User: The target is a bacterial protein containing an organic solvent tolerance-like N-terminal domain, and the design is a 65-residue minibinder.

Target: MLKPFSIIRSFLYLLIVFNASFASSLGESEKKEPVIITSQTLTADNKNNTAVFEGTVVAKSGDIAMYSDKMTVFYSEAEKKIAKIHAVGHVKVHKKETALFSDEAVYLNDDEKIIFTGNPKAVEGENVITGKEIIFYIRDDRAVVQGSRVILQNAKRLN

Starting binder: SKVTVTVIAEKDGKRRSVVFSVPEDKGELAFERAAEAGERLRKELSPDPDDSNLKVTVELEVVDN

Computed backbone of the complex, before any changes:
Amino acid sequence: MLKPFSIIRSFLYLLIVFNASFASSLGESEKKEPVIITSQTLTADNKNNTAVFEGTVVAKSGDIAMYSDKMTVFYSEAEKKIAKIHAVGHVKVHKKETALFSDEAVYLNDDEKIIFTGNPKAVEGENVITGKEIIFYIRDDRAVVQGSRVILQNAKRLN
Amino acid sequence: SKVTVTVIAEKDGKRRSVVFSVPEDKGELAFERAAEAGERLRKELSPDPDDSNLKVTVELEVVDN
């Protein structure tokens, strides 16, 4: 498993080891991993079935953490579960050595994917990948980078 | 299954918390009650609404029955 995997695969696909634990914790009653959300304020909007977390927001479940200025949780009354989470402002997702940064991200529960937009950047070890949009398919453990530019950059590649 | 909700308000080393549960199929009540509880706990800890050292944490945990 020791491989020069990042250079080639990162050029075509974002190789972010993004554990699906976060999605599983939200969607499955069998999962026992708690979801912990910390913010400065929390406002519930029953008219829109939403909860708005604002101010240094941190959402954690398992070994995955998401950070942003604001997170809006959308609850589906028809499905009786969380439908999506919209994160806006200085978005960072972190799991072990992997980090993804963007201006905005949308987690879609039914599709089991996370869409990162607004200067998305993925960092794993020494590898850096950017594009116009990054979509992580949690179930397939696959990332797709969309846009005209994918830049492979090694932050420590002097020497 | 139930969702156990813990709401914690913190300021300057002081903490107030409340714990409650809702049925899993009534998850929207968890957020509404958490927001209400958070507001009450914040008011107990800080008479100054401009205090940026005040923070609210919501923990959600699914518990099998």

How does the binder sit?

Reply: Its third strand pairs with a target strand, with backbone hydrogen bonds from binder V56, V58 and L60 to target S39, I37 and V35. Its first helix lays F31 against target A51, F53 and V73, and E28 against target Y75. All structures and binding effects here come from computation, not measurement.

User: Does L54Q improve binding to the target?

Reply: Yes, the predicted gain is large, and this mutant becomes the incumbent, the design that further substitutions build on. Leucine in this loop only grazes target Q40, and glutamine grazes S39 and Q40. Those contacts explain little, though a polar residue may suit the site better.

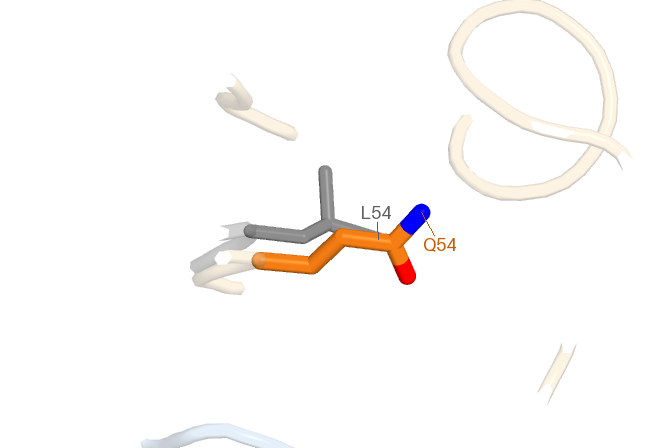
L54Q, with the old side chain gray and the new one orange; target residues, blue in other close-ups, are too distant to appear. Only one of the repeated predictions is pictured each time, with dashes for its possible hydrogen bonds; the description keeps to bonds found in a majority of the models.

User: Relative to the incumbent, is the E59D mutant a tighter or a looser binder?

Reply: Much looser, by prediction, so E59 stays. This third-strand glutamate rests on target I36, whereas the aspartate mutant cannot be placed reliably. Its shorter reach may matter, but that is conjecture.

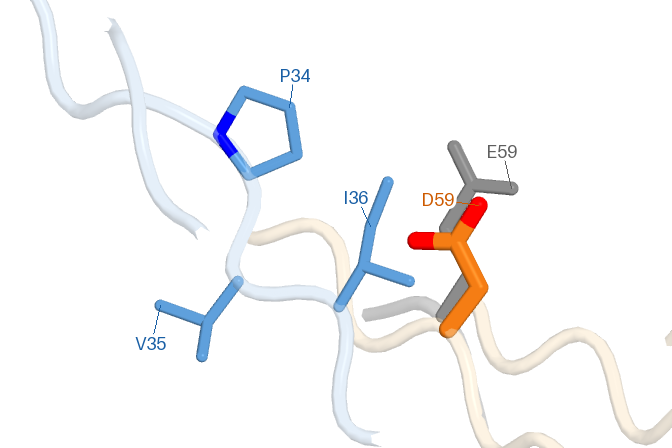
E59D beside target P34, V35 and I36.

User: Is V56L likely to strengthen binding?

Reply: Yes, it is predicted to, and L56 is kept. Both residues make the strand's backbone bond to target S39. Elsewhere, binder E28 gains a hydrogen bond to target Y75, binder F31 takes over from V58 against target F53, and binder D25 leaves target K80. The benefit may therefore be indirect.

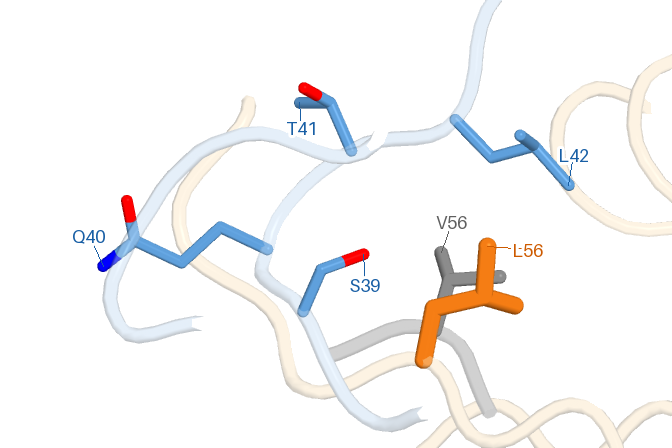
V56L beside target S39, Q40, T41 and L42.

User: Does E28G/D51T improve binding?

Reply: Yes, computed binding improves, and both substitutions join the incumbent. Glycine gives up the helix glutamate's hydrogen bond and packing with target Y75, while loop residue 51, previously without a stable partner, settles against target T41. Binder S52 and Q54 also gain hydrogen bonds to target Q40. Neither substitution can be credited alone.

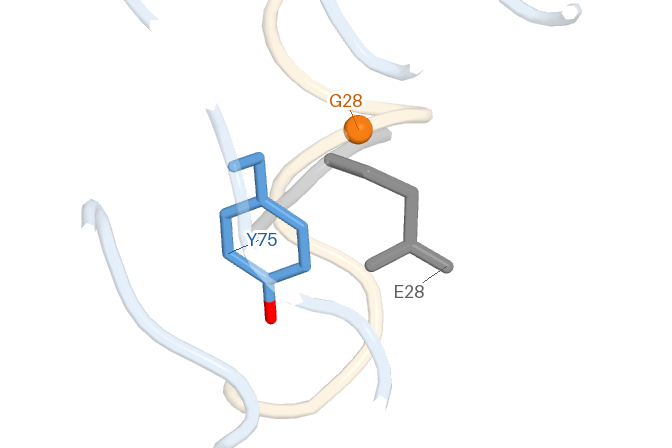
E28G beside target Y75.

User: Is the E32Q mutant tighter or looser than the incumbent?

Reply: Neither; predicted affinity is about the same, and E32 stays. Both side chains lie against target N46, suggesting that this helix position does not need its charge.

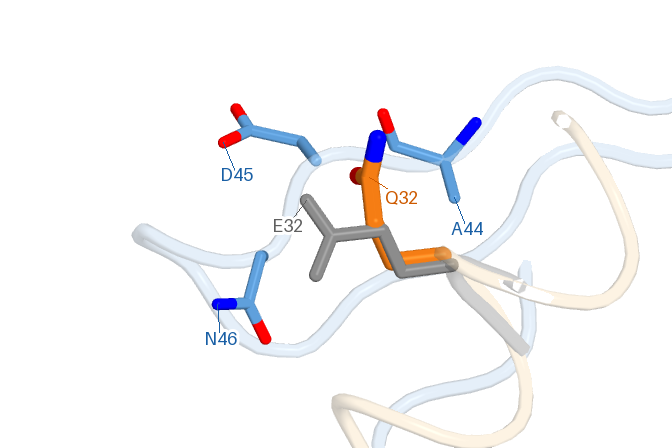
E32Q beside target A44, D45 and N46.

User: Is L56H likely to strengthen binding?

Reply: No, it is expected to weaken it greatly, so L56 remains. Histidine keeps the backbone bond to target S39 and adds a hydrogen bond to the Q40 backbone, but loses leucine's packing on L42. The binder shifts, and its F31 leaves target F53 and I82. A new polar contact apparently cannot repay the lost hydrophobic ones.

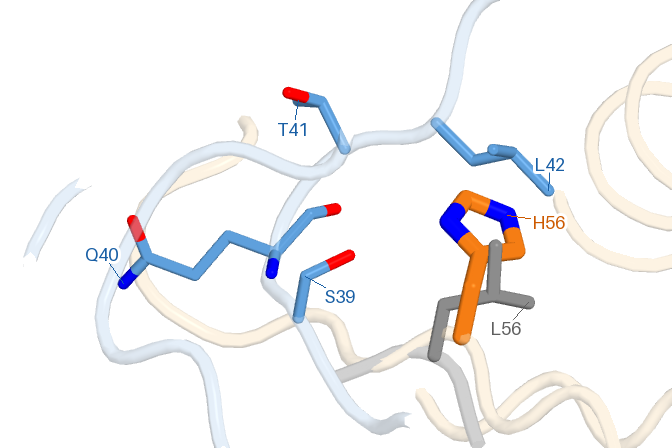
L56H beside target S39, Q40, T41 and L42.

User: Does E32I improve binding?

Reply: No, it makes modelled binding worse and is dropped. Isoleucine touches target N49 instead of N46. Although binder A35 and L56 gain contacts with target A44 and T41, a branched, nonpolar residue may be a poor neighbor for these asparagines.

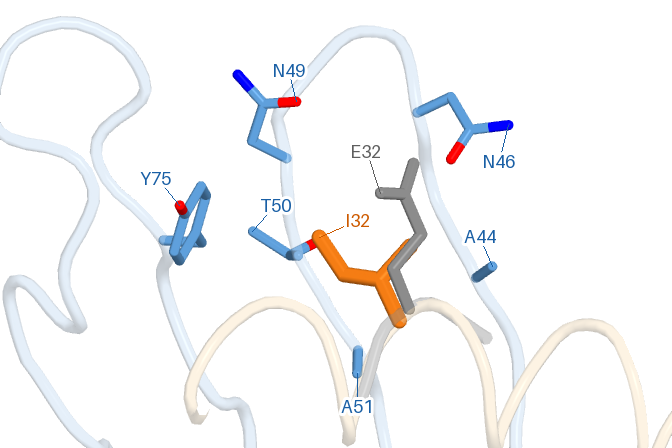
E32I, with the old binder laid onto the new pose, near target A44, N46 and N49.

User: Does the Q54H mutant bind more tightly or more loosely?

Reply: Neither; its computed affinity roughly matches the incumbent's, so Q54 stays. Histidine preserves the hydrogen bond to the backbone of target Q40 without glutamine's packing there, so that packing seems dispensable.

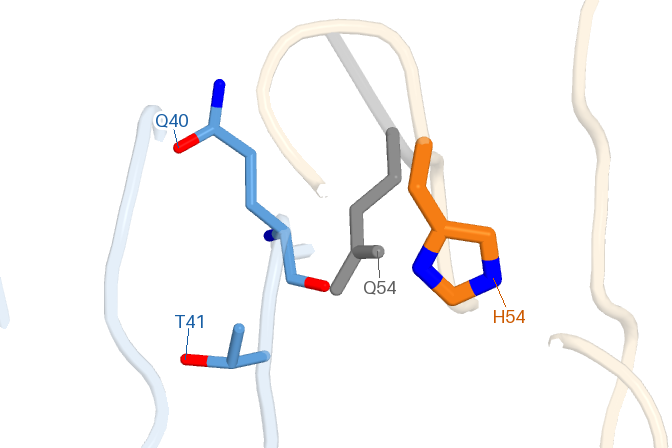
Q54H beside target Q40 and T41.

User: Is E32Q/Q54S likely to strengthen binding?

Reply: No, the prediction is about neutral, and neither is kept. Q32 stays against target N46 and hydrogen-bonds to it, while S54 loses glutamine's hold on target Q40 and only brushes S39 and Q40. The effects could cancel, or both could be small.

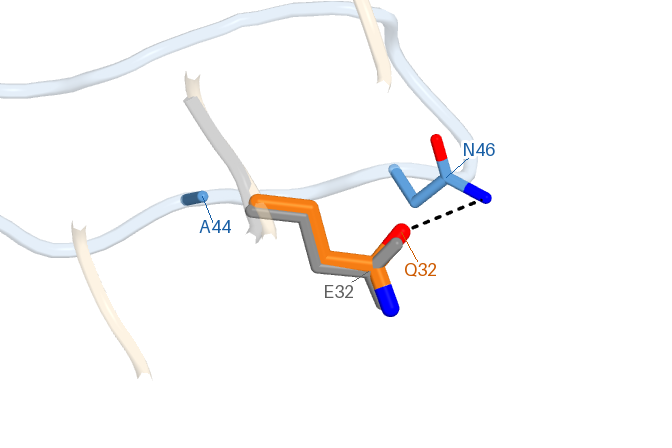
E32Q beside target A44 and N46.

User: Does V58W improve binding?

Reply: No, predicted binding is far worse, and V58 stays. Tryptophan retains the backbone bond to target I37 and the contact with F53, and adds packing on I37. But the binder moves: its F31 slides from target F53 and I82 to N49 and T50, and its T51 leaves target T41. The ring is probably too bulky for this strand position.

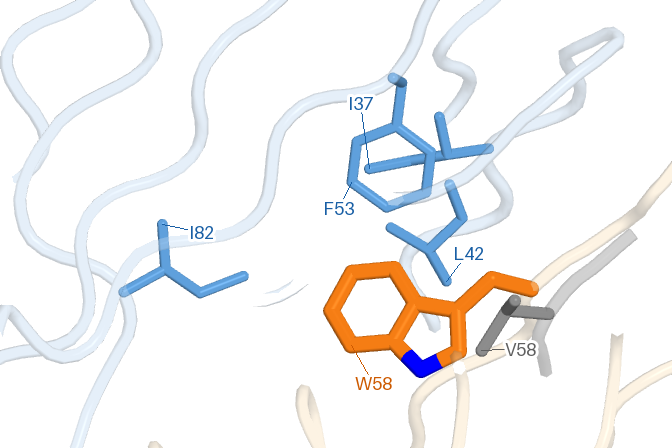
V58W among target I37, L42, F53 and I82.

User: Relative to the incumbent, is K26V/E59M tighter or looser?

Reply: Neither; modelled affinity is about level, and the incumbent stands. Loop residue K26 only skims target Y75, and valine finds no lasting partner. Methionine covers target P34 and I36 as E59 does, hinting that a long, flexible side chain matters more there than charge.

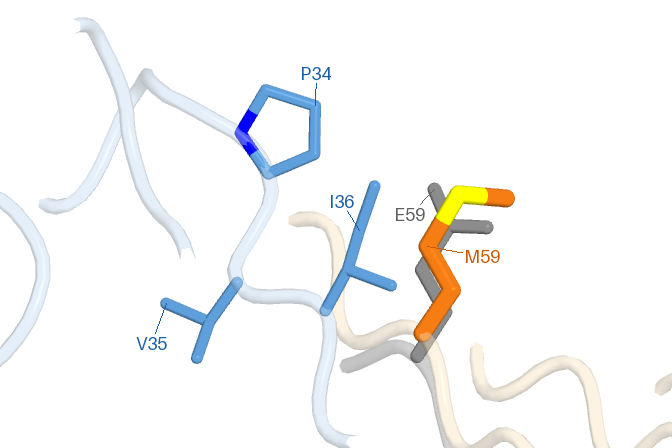
E59M beside target P34, V35 and I36.

User: Is S52Y/V58W likely to strengthen binding?

Reply: No, a large loss is predicted, and both are dropped. Y52 loses the loop's backbone bond to target Q40. Residue 58 abandons target I37 and F53 to pair with T38 and S39, displacing the binder, whose F31 again leaves target F53 and I82. Since V58W also fares badly alone, it is the likelier cause.

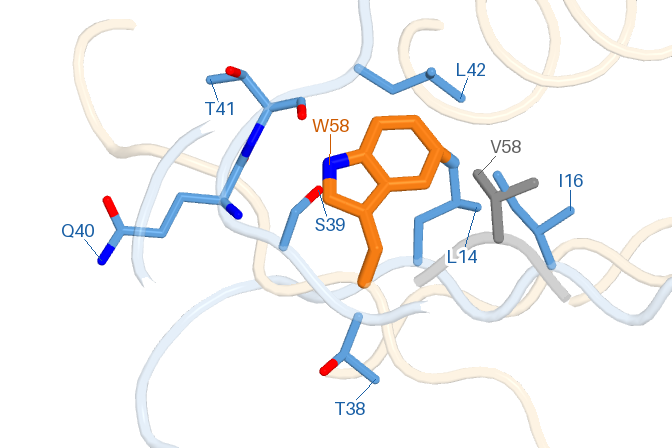
V58W, with the old binder laid onto the new pose, near target L14 and T38 through L42.

User: Does E32N/E59Y improve binding?

Reply: No, computed binding is worse, so both glutamates stay. N32 trades packing on target N46 for a hydrogen bond to it and contact with A44, while Y59 still lies on target P34 and I36. These contacts do not explain the loss or show which substitution causes it.

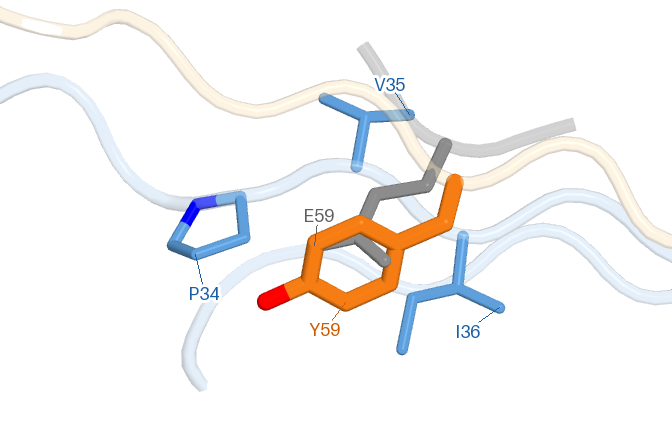
E59Y beside target P34, V35 and I36.

User: Is the V3L mutant a tighter or a looser binder?

Reply: Tighter, by prediction, and it becomes the incumbent. Valine in the first strand has no consistent target contact, but the longer leucine reaches the ring of target Y75. Binder D25 meets target E77, binder K26 forms a salt bridge with E77, and the binder's G28 backbone bonds to target N49, although binder F31 loses target I82. Leucine may help seat the nearby loop.

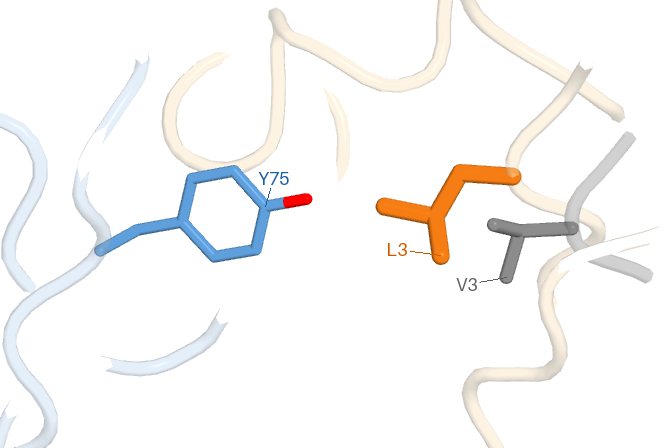
V3L beside target Y75.

User: Is E24Y/L56M likely to strengthen binding?

Reply: No, expected binding is much weaker, and neither is kept. Loop residue E24 has a salt bridge to target K32, a backbone bond to Y75 and packing on K80; tyrosine merely grazes the latter two. M56 keeps its bond to target S39 but loses L42. Binder L3 also leaves target Y75, and binder D25 and K26 leave target E77. Either substitution, or both, could be responsible.

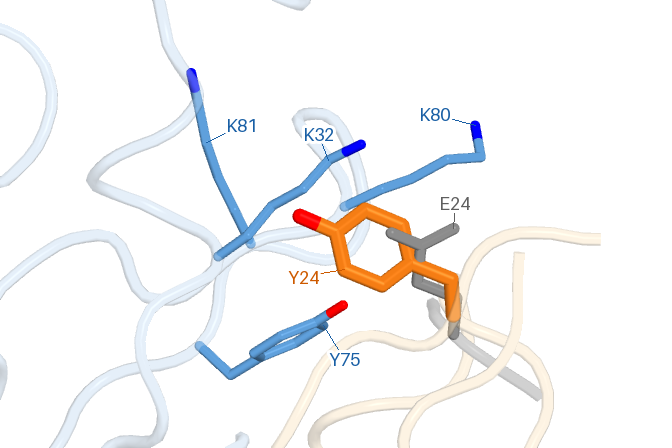
E24Y among target K32, Y75, K80 and K81.

User: Does E61M improve binding?

Reply: No, it is predicted to be roughly neutral, so E61 stays. Both flexible side chains reach from the third strand to target P34, a contact that seems indifferent to charge.

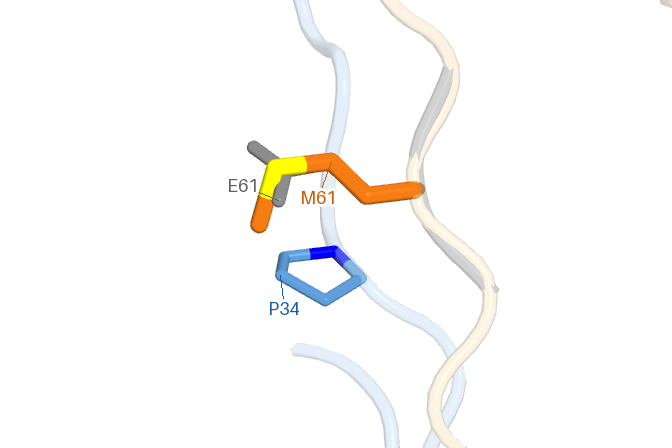
E61M beside target P34.

User: Relative to the incumbent, is L29A/E61Y tighter or looser?

Reply: Looser, as modelled, and the incumbent stands. Helix residue 29 loses its backbone bond to target N46 and only brushes E77, while Y61 stays on target P34. Binder L3, D25 and K26 again lose their contacts around target Y75 and E77. That may account for the decline, but the two substitutions cannot be separated.

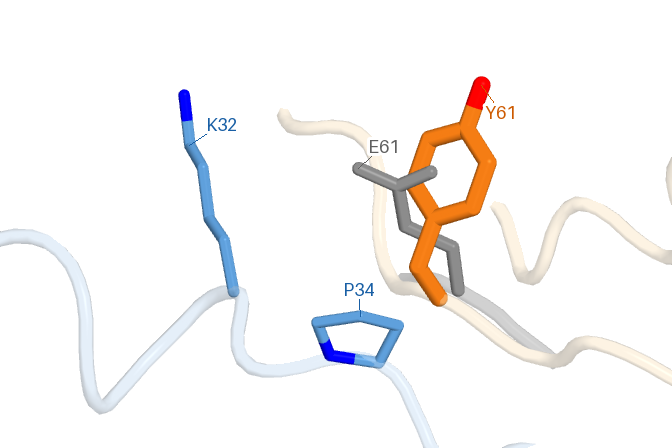
E61Y beside target K32 and P34.

User: Which design is best overall?

Reply: The V3L/E28G/D51T/L54Q/V56L mutant, which has a confidently modelled interface and is predicted to bind far better than the start.

Final binder: SKLTVTVIAEKDGKRRSVVFSVPEDKGGLAFERAAEAGERLRKELSPDPDTSNQKLTVELEVVDN

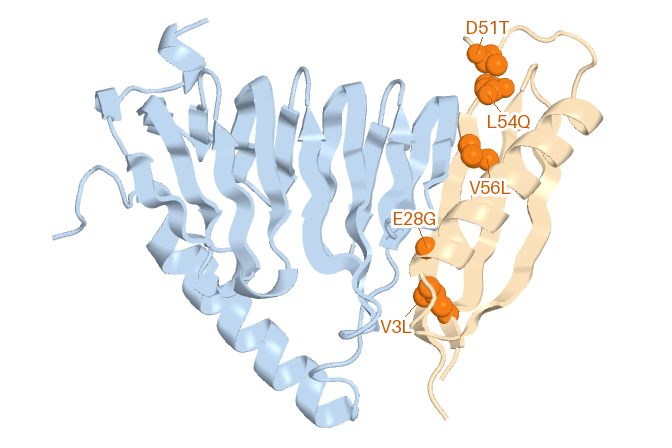
The final complex, with the target pale blue, the binder pale orange and side chains that differ from the start as orange spheres.

User: What does this target want from a binder?

Reply: The predictions favor a strand paired to target V35, I37 and S39 through binder positions 60, 58 and 56, with binder F31 seated on target A51, F53, V73 and Y75. Aliphatic side chains of the appropriate size support this: leucine at 56 against target L42, valine at 58 against F53, and leucine at 3 against Y75.

Around that core, they favor a polar residue at binder position 54, glutamate or glutamine at 32, and G28 with T51 as a pair. Binder E24 and K26 complement the charges of target K32 and E77, while glutamate or methionine serves at binder positions 59 and 61.

They disfavor tryptophan at 58 and histidine at 56, which both dislodge binder F31, along with aspartate at 59 and isoleucine at 32. Tyrosines at 24, 52, 59 and 61 appear only in losing pairs, so their individual effects remain uncertain.